The target is a TNase-like domain-containing protein from Betaproteobacteria, and the sequence shown may be a single domain of it.

Target sequence: MKHSFRKAVTLYATLLFAFGLAAPGLAQQRAATGPVTGVSDGDTFYMVIDGERVRLRLAQIDAPEKAQPFGRRAEQSLRDLIGKRKVTVTWAQADQYGRPVVQVEADGLNINAEQVRRGFAWAWPRYVTDPRLFDLQAEARAERRGLWADPNPVEPWVWRQVQKNRPR

The binder is a 70-residue minibinder, starting from: EIEDFYKKIAEKFNEALDGDSTAEELKKLYKKFEKELKKRASPKEFKKYKKYMDEVYEYVLAEIEERENQ

Backbone model:
Amino acid sequence: MKHSFRKAVTLYATLLFAFGLAAPGLAQQRAATGPVTGVSDGDTFYMVIDGERVRLRLAQIDAPEKAQPFGRRAEQSLRDLIGKRKVTVTWAQADQYGRPVVQVEADGLNINAEQVRRGFAWAWPRYVTDPRLFDLQAEARAERRGLWADPNPVEPWVWRQVQKNRPR
Amino acid sequence: EIEDFYKKIAEKFNEALDGDSTAEELKKLYKKFEKELKKRASPKEFKKYKKYMDEVYEYVLAEIEERENQ
Repeated sequence: MKHSFRKAVTLYATLLFAFGLAAPGLAQQRAATGPVTGVSDGDTFYMVIDGERVRLRLAQIDAPEKAQPFGRRAEQSLRDLIGKRKVTVTWAQADQYGRPVVQVEADGLNINAEQVRRGFAWAWPRYVTDPRLFDLQAEARAERRGLWADPNPVEPWVWRQVQKNRPR
Repeated sequence: EIEDFYKKIAEKFNEALDGDSTAEELKKLYKKFEKELKKRASPKEFKKYKKYMDEVYEYVLAEIEERENQ
């Protein structure tokens, strides 16, 4: 499943090193501005970049899965924030599926943070680089926003692991 | 700056997860970093950044413990 992505990442790093085009250890930041053309779930959407429709993943956060409680509400929240809007995305990396892992801004609003603040995504500890996302999560929890209305919510990364390991 | 030090702590926890670290090695690393954070931070900073550190630590510990049980 992940072999093509890992091979592409390895080749990219080798080519950068061989050509000396960028300083090692400093990720080149890329940016794009354009219309959102679809929202897949609470942390995944599509936009046009360089004439191609690209699937993008919100950095640092993890929204409930479609089949998970609040999954459809998390999708709707992202759609309300960015649907049919122009957004600016910045990224340095793609994930194992080839999706740019992006910070998203729309009309001056930090969309990644807003999903957490609204209670429609978790700050994902493995990937959080801005620890203020933990503060926003705590705020959403204290106010019982979105998924925090459930007294025993399950982290999407835990939920995914449980689904993979279900007896057949 | 204390935020920069926190980011290094989080990076080291994730490196332990991506590597071969045991849960016991991670717990020792946590105690070391908690001590260092306390030295560097004001009391208010320590309280705040310990909470951030604990979020990352508990996540990484759970992942390492799960792989040790497989």

The site combines a target loop around Pro125 and Arg126, a helix carrying Pro131, Arg132, Phe134 and Asp135, and Trp157 on another helix. The starting binder faces it with helices 1 and 3. All structures here are computer models, and every effect on binding is predicted from them rather than measured. Each candidate is built on the parent, the best design so far, and compared with it.

## Candidate 1

E63D is predicted to be very damaging. In helix 3 of the binder, Glu63 grazes target Trp157, whereas Asp63 holds no steady contact. The binder shifts, and its Asn14 gains a hydrogen bond to target Arg126. Aspartate keeps the charge but is one carbon shorter, so reach may matter here, although so faint a lost contact hardly explains the size of the drop.

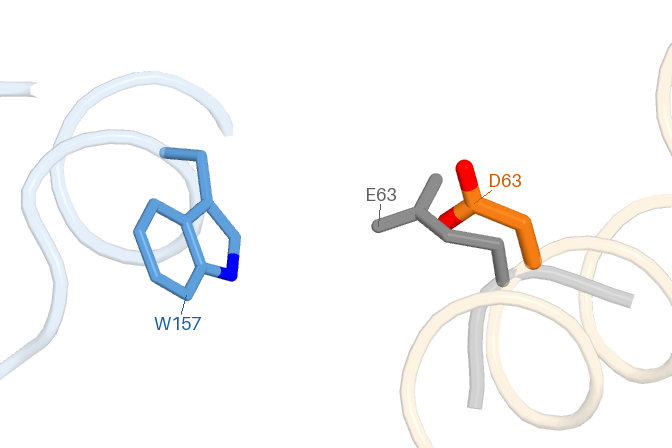
E63D beside target Trp157, with the old side chain in gray, the new one in orange and target residues in blue. The close-ups each come from a single predicted structure, whose polar contacts are dashed; the text counts only contacts that most of the models share.

## Candidate 2

With A10L, the modelled interface deteriorates. Ala10 in helix 1 has no steady partner, and the larger leucine only brushes target Val128. Meanwhile binder Glu3 loses its salt bridge to target Arg132, a loss that the marginal new contact apparently does not offset.

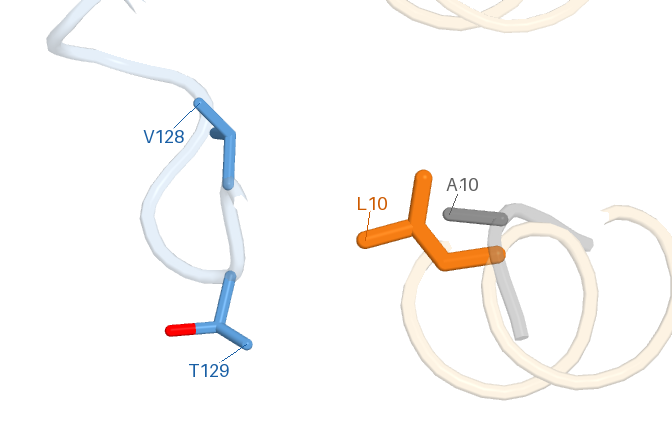
A10L with target Val128 and Thr129.

## Candidate 3

E3R/D18N/Y59H scores far below the parent. No reliable pose emerges, so only the old contacts offer clues. In helix 1, Glu3 and Asp18 form salt bridges with target Arg132 and Arg126, which neither arginine nor neutral asparagine can reproduce. In helix 3, Tyr59 rests against target Pro125, Arg126 and Trp157, where histidine would offer a smaller, more polar ring. Any of these could contribute.

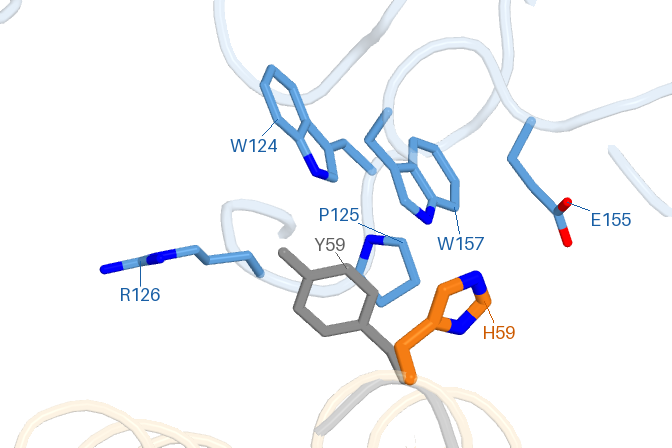
Y59H, laid onto the parent's pose, with target Trp124, Pro125, Arg126, Glu155 and Trp157.

## Candidate 4

The prediction for E55D is severely damaging. Glu55 in helix 3 lies against target Phe134, and with aspartate the binder cannot be placed with confidence. Since the charge is unchanged, the longer aliphatic stem of glutamate may be what suits the ring. Aspartate is also a poorer helix former.

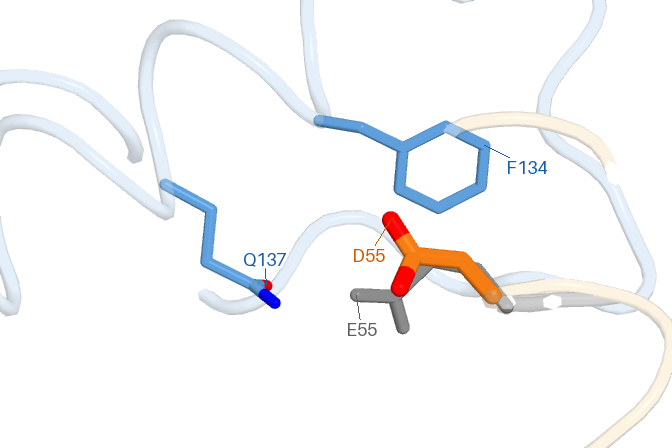
E55D with target Phe134 and Gln137.

## Candidate 5

E3Y/A10L/E66Y scores above the parent and replaces it. In helix 1, Glu3 pairs with target Arg132 but also sits near the like charge of Asp130. Tyr3 instead packs against target Pro131 and hydrogen-bonds to the backbone of Thr129. Leu10 again just grazes target Val128.

In helix 3, Glu66 scarcely reaches target Gln161, while Tyr66 lies against it and hydrogen-bonds to Asn165. Binder Glu63 also gains a hydrogen bond to Gln161. Each tyrosine supplies both a packing surface and a polar tip, but the gain cannot be assigned to one mutation. A10L is carried forward despite scoring lower on its own.

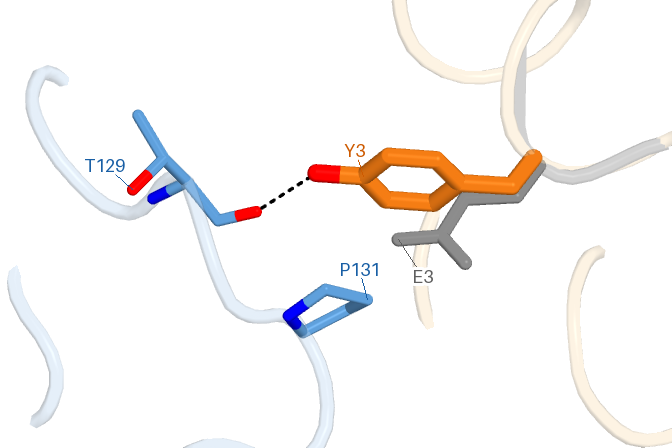
E3Y, with the old binder laid onto the new pose, beside target Thr129 and Pro131.

## Candidate 6

The modelled interface improves with E63Q, which joins the parent. Gln63 keeps the hydrogen bond that glutamate makes to target Gln161, and binder Tyr59 gains one to target Trp124. Glutamine has the same reach without the charge, and can both donate and accept hydrogen bonds, which may suit a neutral amide partner.

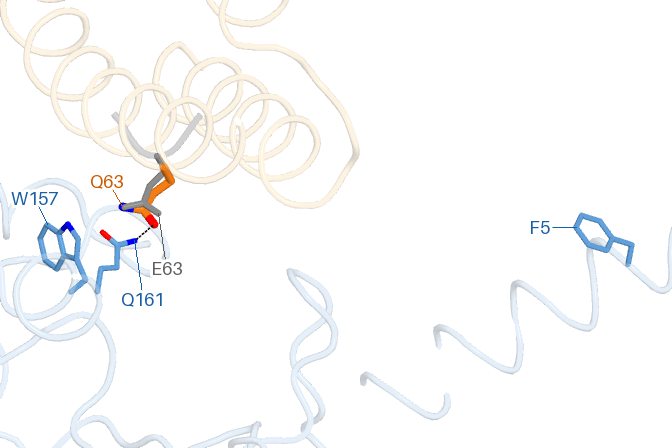
E63Q with target Phe5, Trp157 and Gln161.

## Candidate 7

N14W/Y52N/V56L is predicted to be highly damaging. The model finds no convincing pose. In the parent, Asn14 of helix 1 lies against target Arg126. On helix 3, Tyr52 covers target Pro131, Phe134 and Asp135 and hydrogen-bonds to the last, while Val56 touches Phe134. Asparagine would remove the broad ring, and tryptophan and leucine might crowd their sites, but these effects cannot be separated.

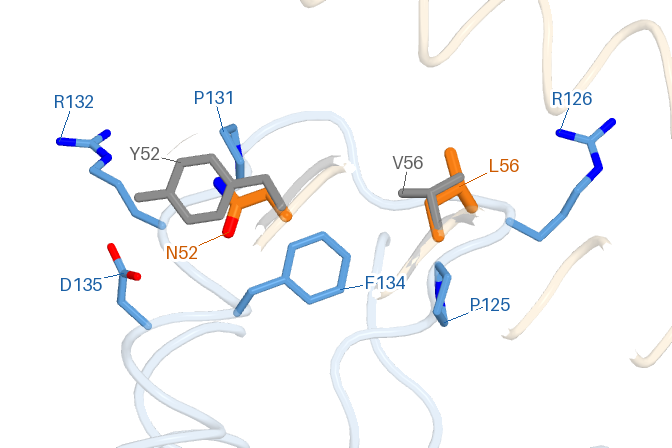
Y52N and V56L, laid onto the parent's pose, with target Pro125, Arg126, Pro131, Arg132, Phe134 and Asp135.

## Candidate 8

N14W/Y52V/Q63N falls far below the parent. Again the pose is uncertain. Valine lacks the ring and hydroxyl of binder Tyr52, and Asn63 may be too short to reach target Gln161. This candidate shares both Trp14 and the loss of Tyr52 with the previous one, so neither can be singled out.

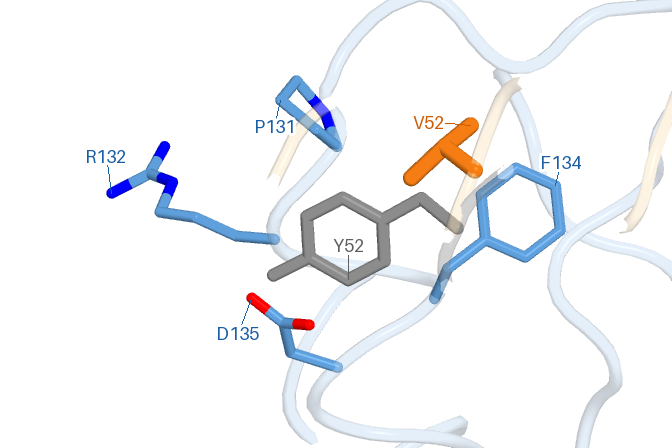
Y52V with target Pro131, Arg132, Phe134 and Asp135.

## Candidate 9

Y66L makes the modelled interface deteriorate. Near the end of helix 3, Tyr66 packs against target Gln161, which leucine hardly touches. Binder Tyr59 also loses its packing and hydrogen bond with target Trp124. The long, flat tyrosine may help seat this stretch of helix in a way that a shorter, branched side chain does not.

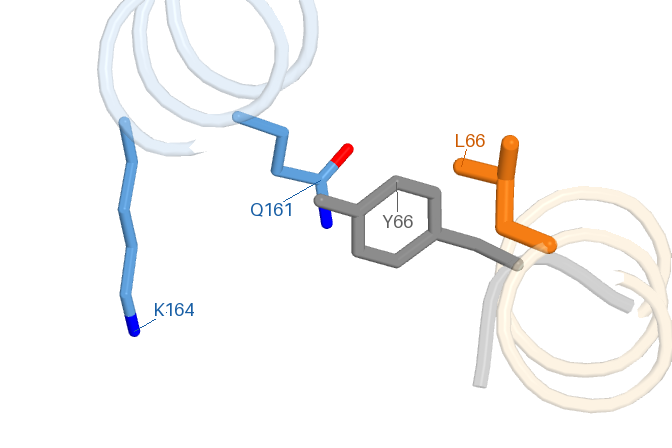
Y66L with target Gln161 and Lys164.

## Candidate 10

For Y6F/L10F/Q63D, the predicted damage is large. In helix 1, Phe6 packs on target Pro131 as tyrosine does, and Phe10 spreads over target Val128, Thr129, Pro131 and Phe134, much further than leucine. Asp63, however, loses the hydrogen bond to target Gln161.

The binder shifts. Its Tyr3 now meets target Arg132, its Leu17 meets Arg126, and its Lys48 forms a salt bridge with Asp135. In exchange, Tyr3 loses its bond to the Thr129 backbone, Asn14 leaves Arg126 and Tyr52 leaves Pro131. Asp63 is a plausible cause, given candidate 1, though the phenylalanines may contribute. New contacts do not guarantee a better prediction.

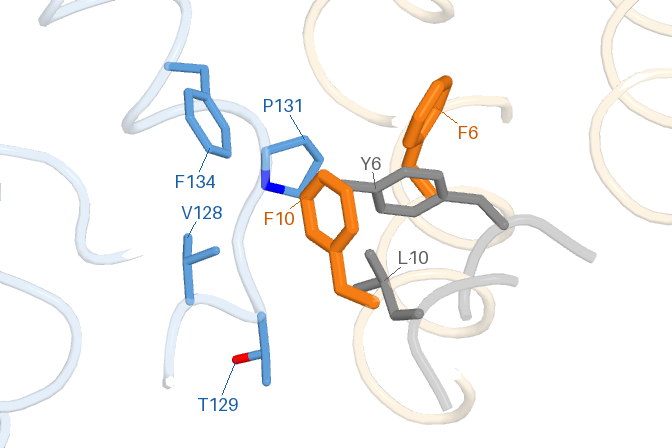
L10F and Y6F with target Val128, Thr129, Pro131 and Phe134.

## Candidate 11

K7L is predicted to be advantageous and is carried forward. Lys7 in helix 1 has no steady contact, whereas leucine packs against target Thr129. Binder Tyr6 and Leu10 now touch Thr129 too, and Tyr6 hydrogen-bonds to the backbone of target Val128. Replacing a flexible, charged side chain with a nonpolar one seems to let the helix settle onto the loop.

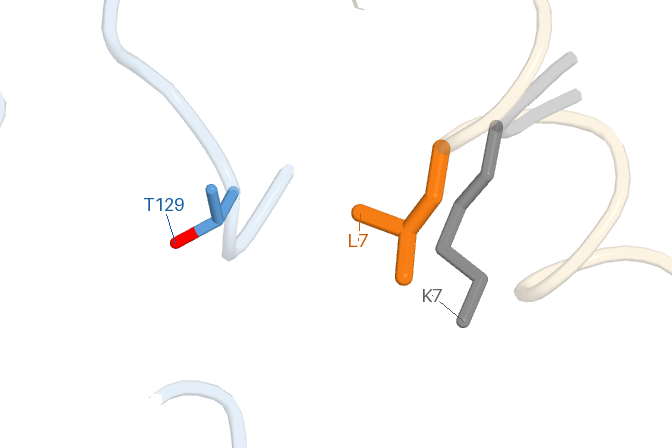
K7L with target Thr129.

## Candidate 12

Y3H/L7F/N14H scores below the parent. All three mutations lie in helix 1. His3 keeps none of the tyrosine's contacts, while Phe7 still packs on target Thr129. His14 stays against target Arg126 but trades the asparagine's hydrogen bonds to that residue for one to the Pro125 backbone. Binder Tyr6 and Leu10 come away from Thr129, and Tyr6 loses its bond to Val128. The helix appears less well seated, with no one mutation clearly responsible.

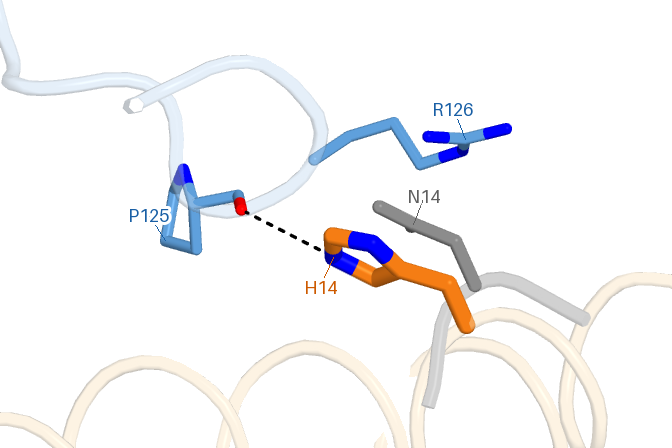
N14H with target Pro125 and Arg126.

## Candidate 13

With Q63F, the modelled interface deteriorates. Phenylalanine packs against target Trp157 but cannot make the glutamine's hydrogen bond to target Gln161. Together with the shorter side chains tried here, this suggests that binder position 63 needs both length and a polar end.

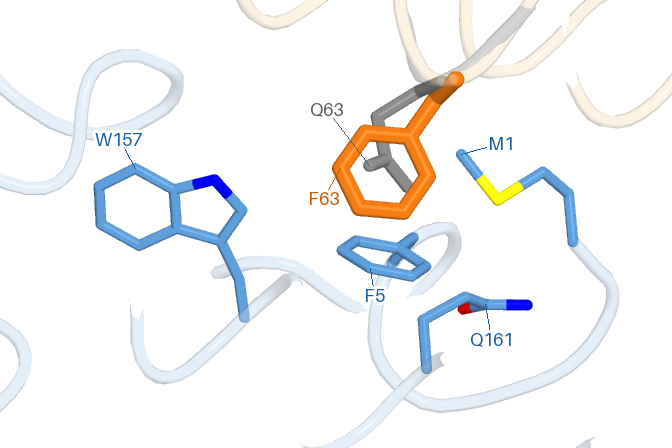
Q63F, with the old binder laid onto the new pose, beside target Met1, Phe5, Trp157 and Gln161.

## Candidate 14

Y59F is predicted to be tolerated, scoring about level with the parent, which keeps its tyrosine. Phe59 in helix 3 retains the packing against target Trp124, Pro125, Arg126 and Trp157 and loses only the hydrogen bond to Trp124. The ring therefore seems to matter more than the hydroxyl.

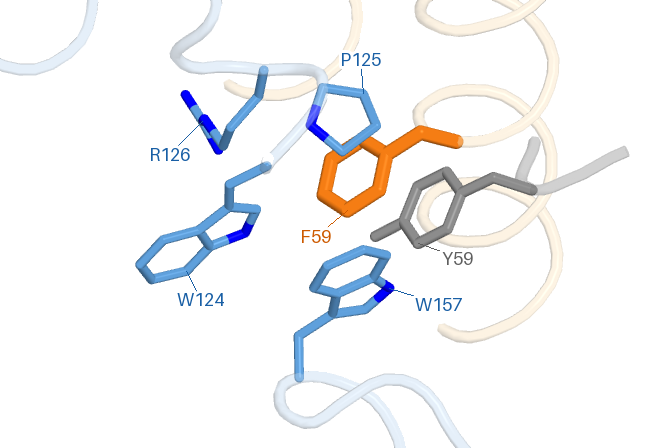
Y59F with target Trp124, Pro125, Arg126 and Trp157.

## Candidate 15

Y49L scores far below the parent. Tyr49 in helix 3 only skims target Pro131, yet the leucine variant has no dependable pose. The contacts do not explain this, though the tyrosine might support the binder's own fold.

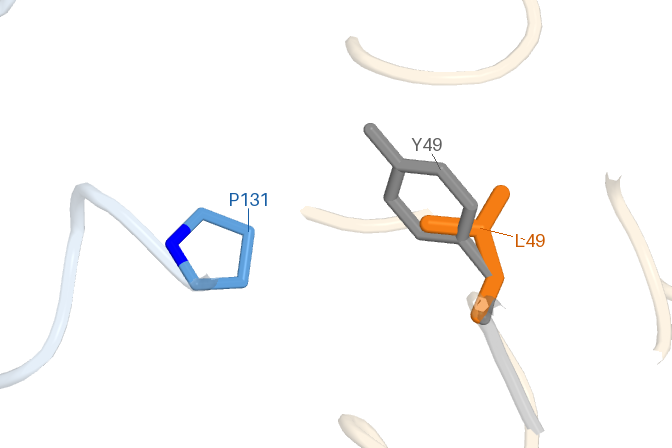
Y49L, laid onto the parent's pose, with target Pro131.

## Candidate 16

The modelled interface deteriorates sharply with D4E/N14L/L17V. In helix 1, position 4 has no steady contact before or after, and position 17 only brushes target Arg126 either way. Leu14 still packs on Arg126 but cannot make the asparagine's hydrogen bonds to its backbone and side chain. Binder Leu10 also loses target Thr129, and binder Tyr59 loses target Trp124. The missing bonds at position 14 are a likely cause, although that mutation is not tested alone.

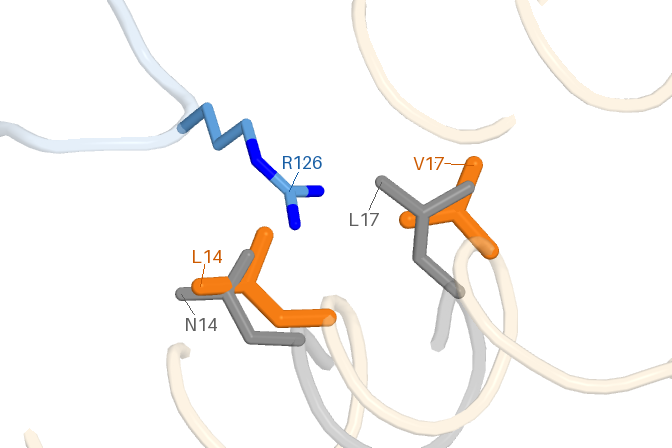
N14L and L17V with target Arg126.

## What the target wants

The best design is candidate 11, which carries E3Y/K7L/A10L/E63Q/E66Y. It scores far above the start, and its interface is predicted with confidence.

Final sequence: EIYDFYLKILEKFNEALDGDSTAEELKKLYKKFEKELKKRASPKEFKKYKKYMDEVYEYVLAQIEYRENQ

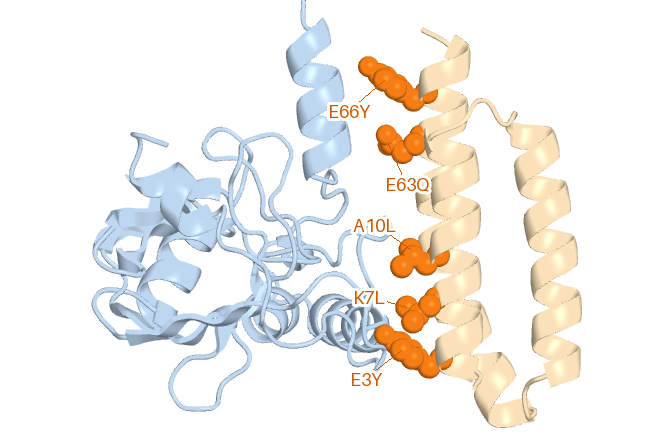
The final complex, with the target in pale blue, the binder in pale orange and side chains that differ from the start as orange spheres.

On binder helix 1, the predictions favor uncharged packing against target Thr129 and Pro131. Tyr3 and Tyr6 combine this with hydrogen bonds to the loop backbone, and Leu7 has the clearest individual support. Leu10 contacts the loop in the final model, but its own benefit is unproven. Target Arg126 is met by a hydrogen-bonding Asn14 and an acidic Asp18, whose replacements all score lower, though only in combinations.

On binder helix 3, Tyr52, Glu55 and Val56 cover target Phe134, with Tyr52 also bonding to Asp135. The predictions favor an aromatic ring at 59, either tyrosine or phenylalanine, against target Trp124, Pro125, Arg126 and Trp157. Beside target Gln161, they favor a long, neutral, polar side chain at 63 and tyrosine at 66, which can also reach Asn165.

The predictions argue against shortening positions 55 or 63 to aspartate, trading the hydrogen bond at 63 for aromatic packing, and replacing Tyr49 or Tyr66 with leucine. Even a conservative mutation, or one at a residue with little target contact, can cost the binder its modelled pose.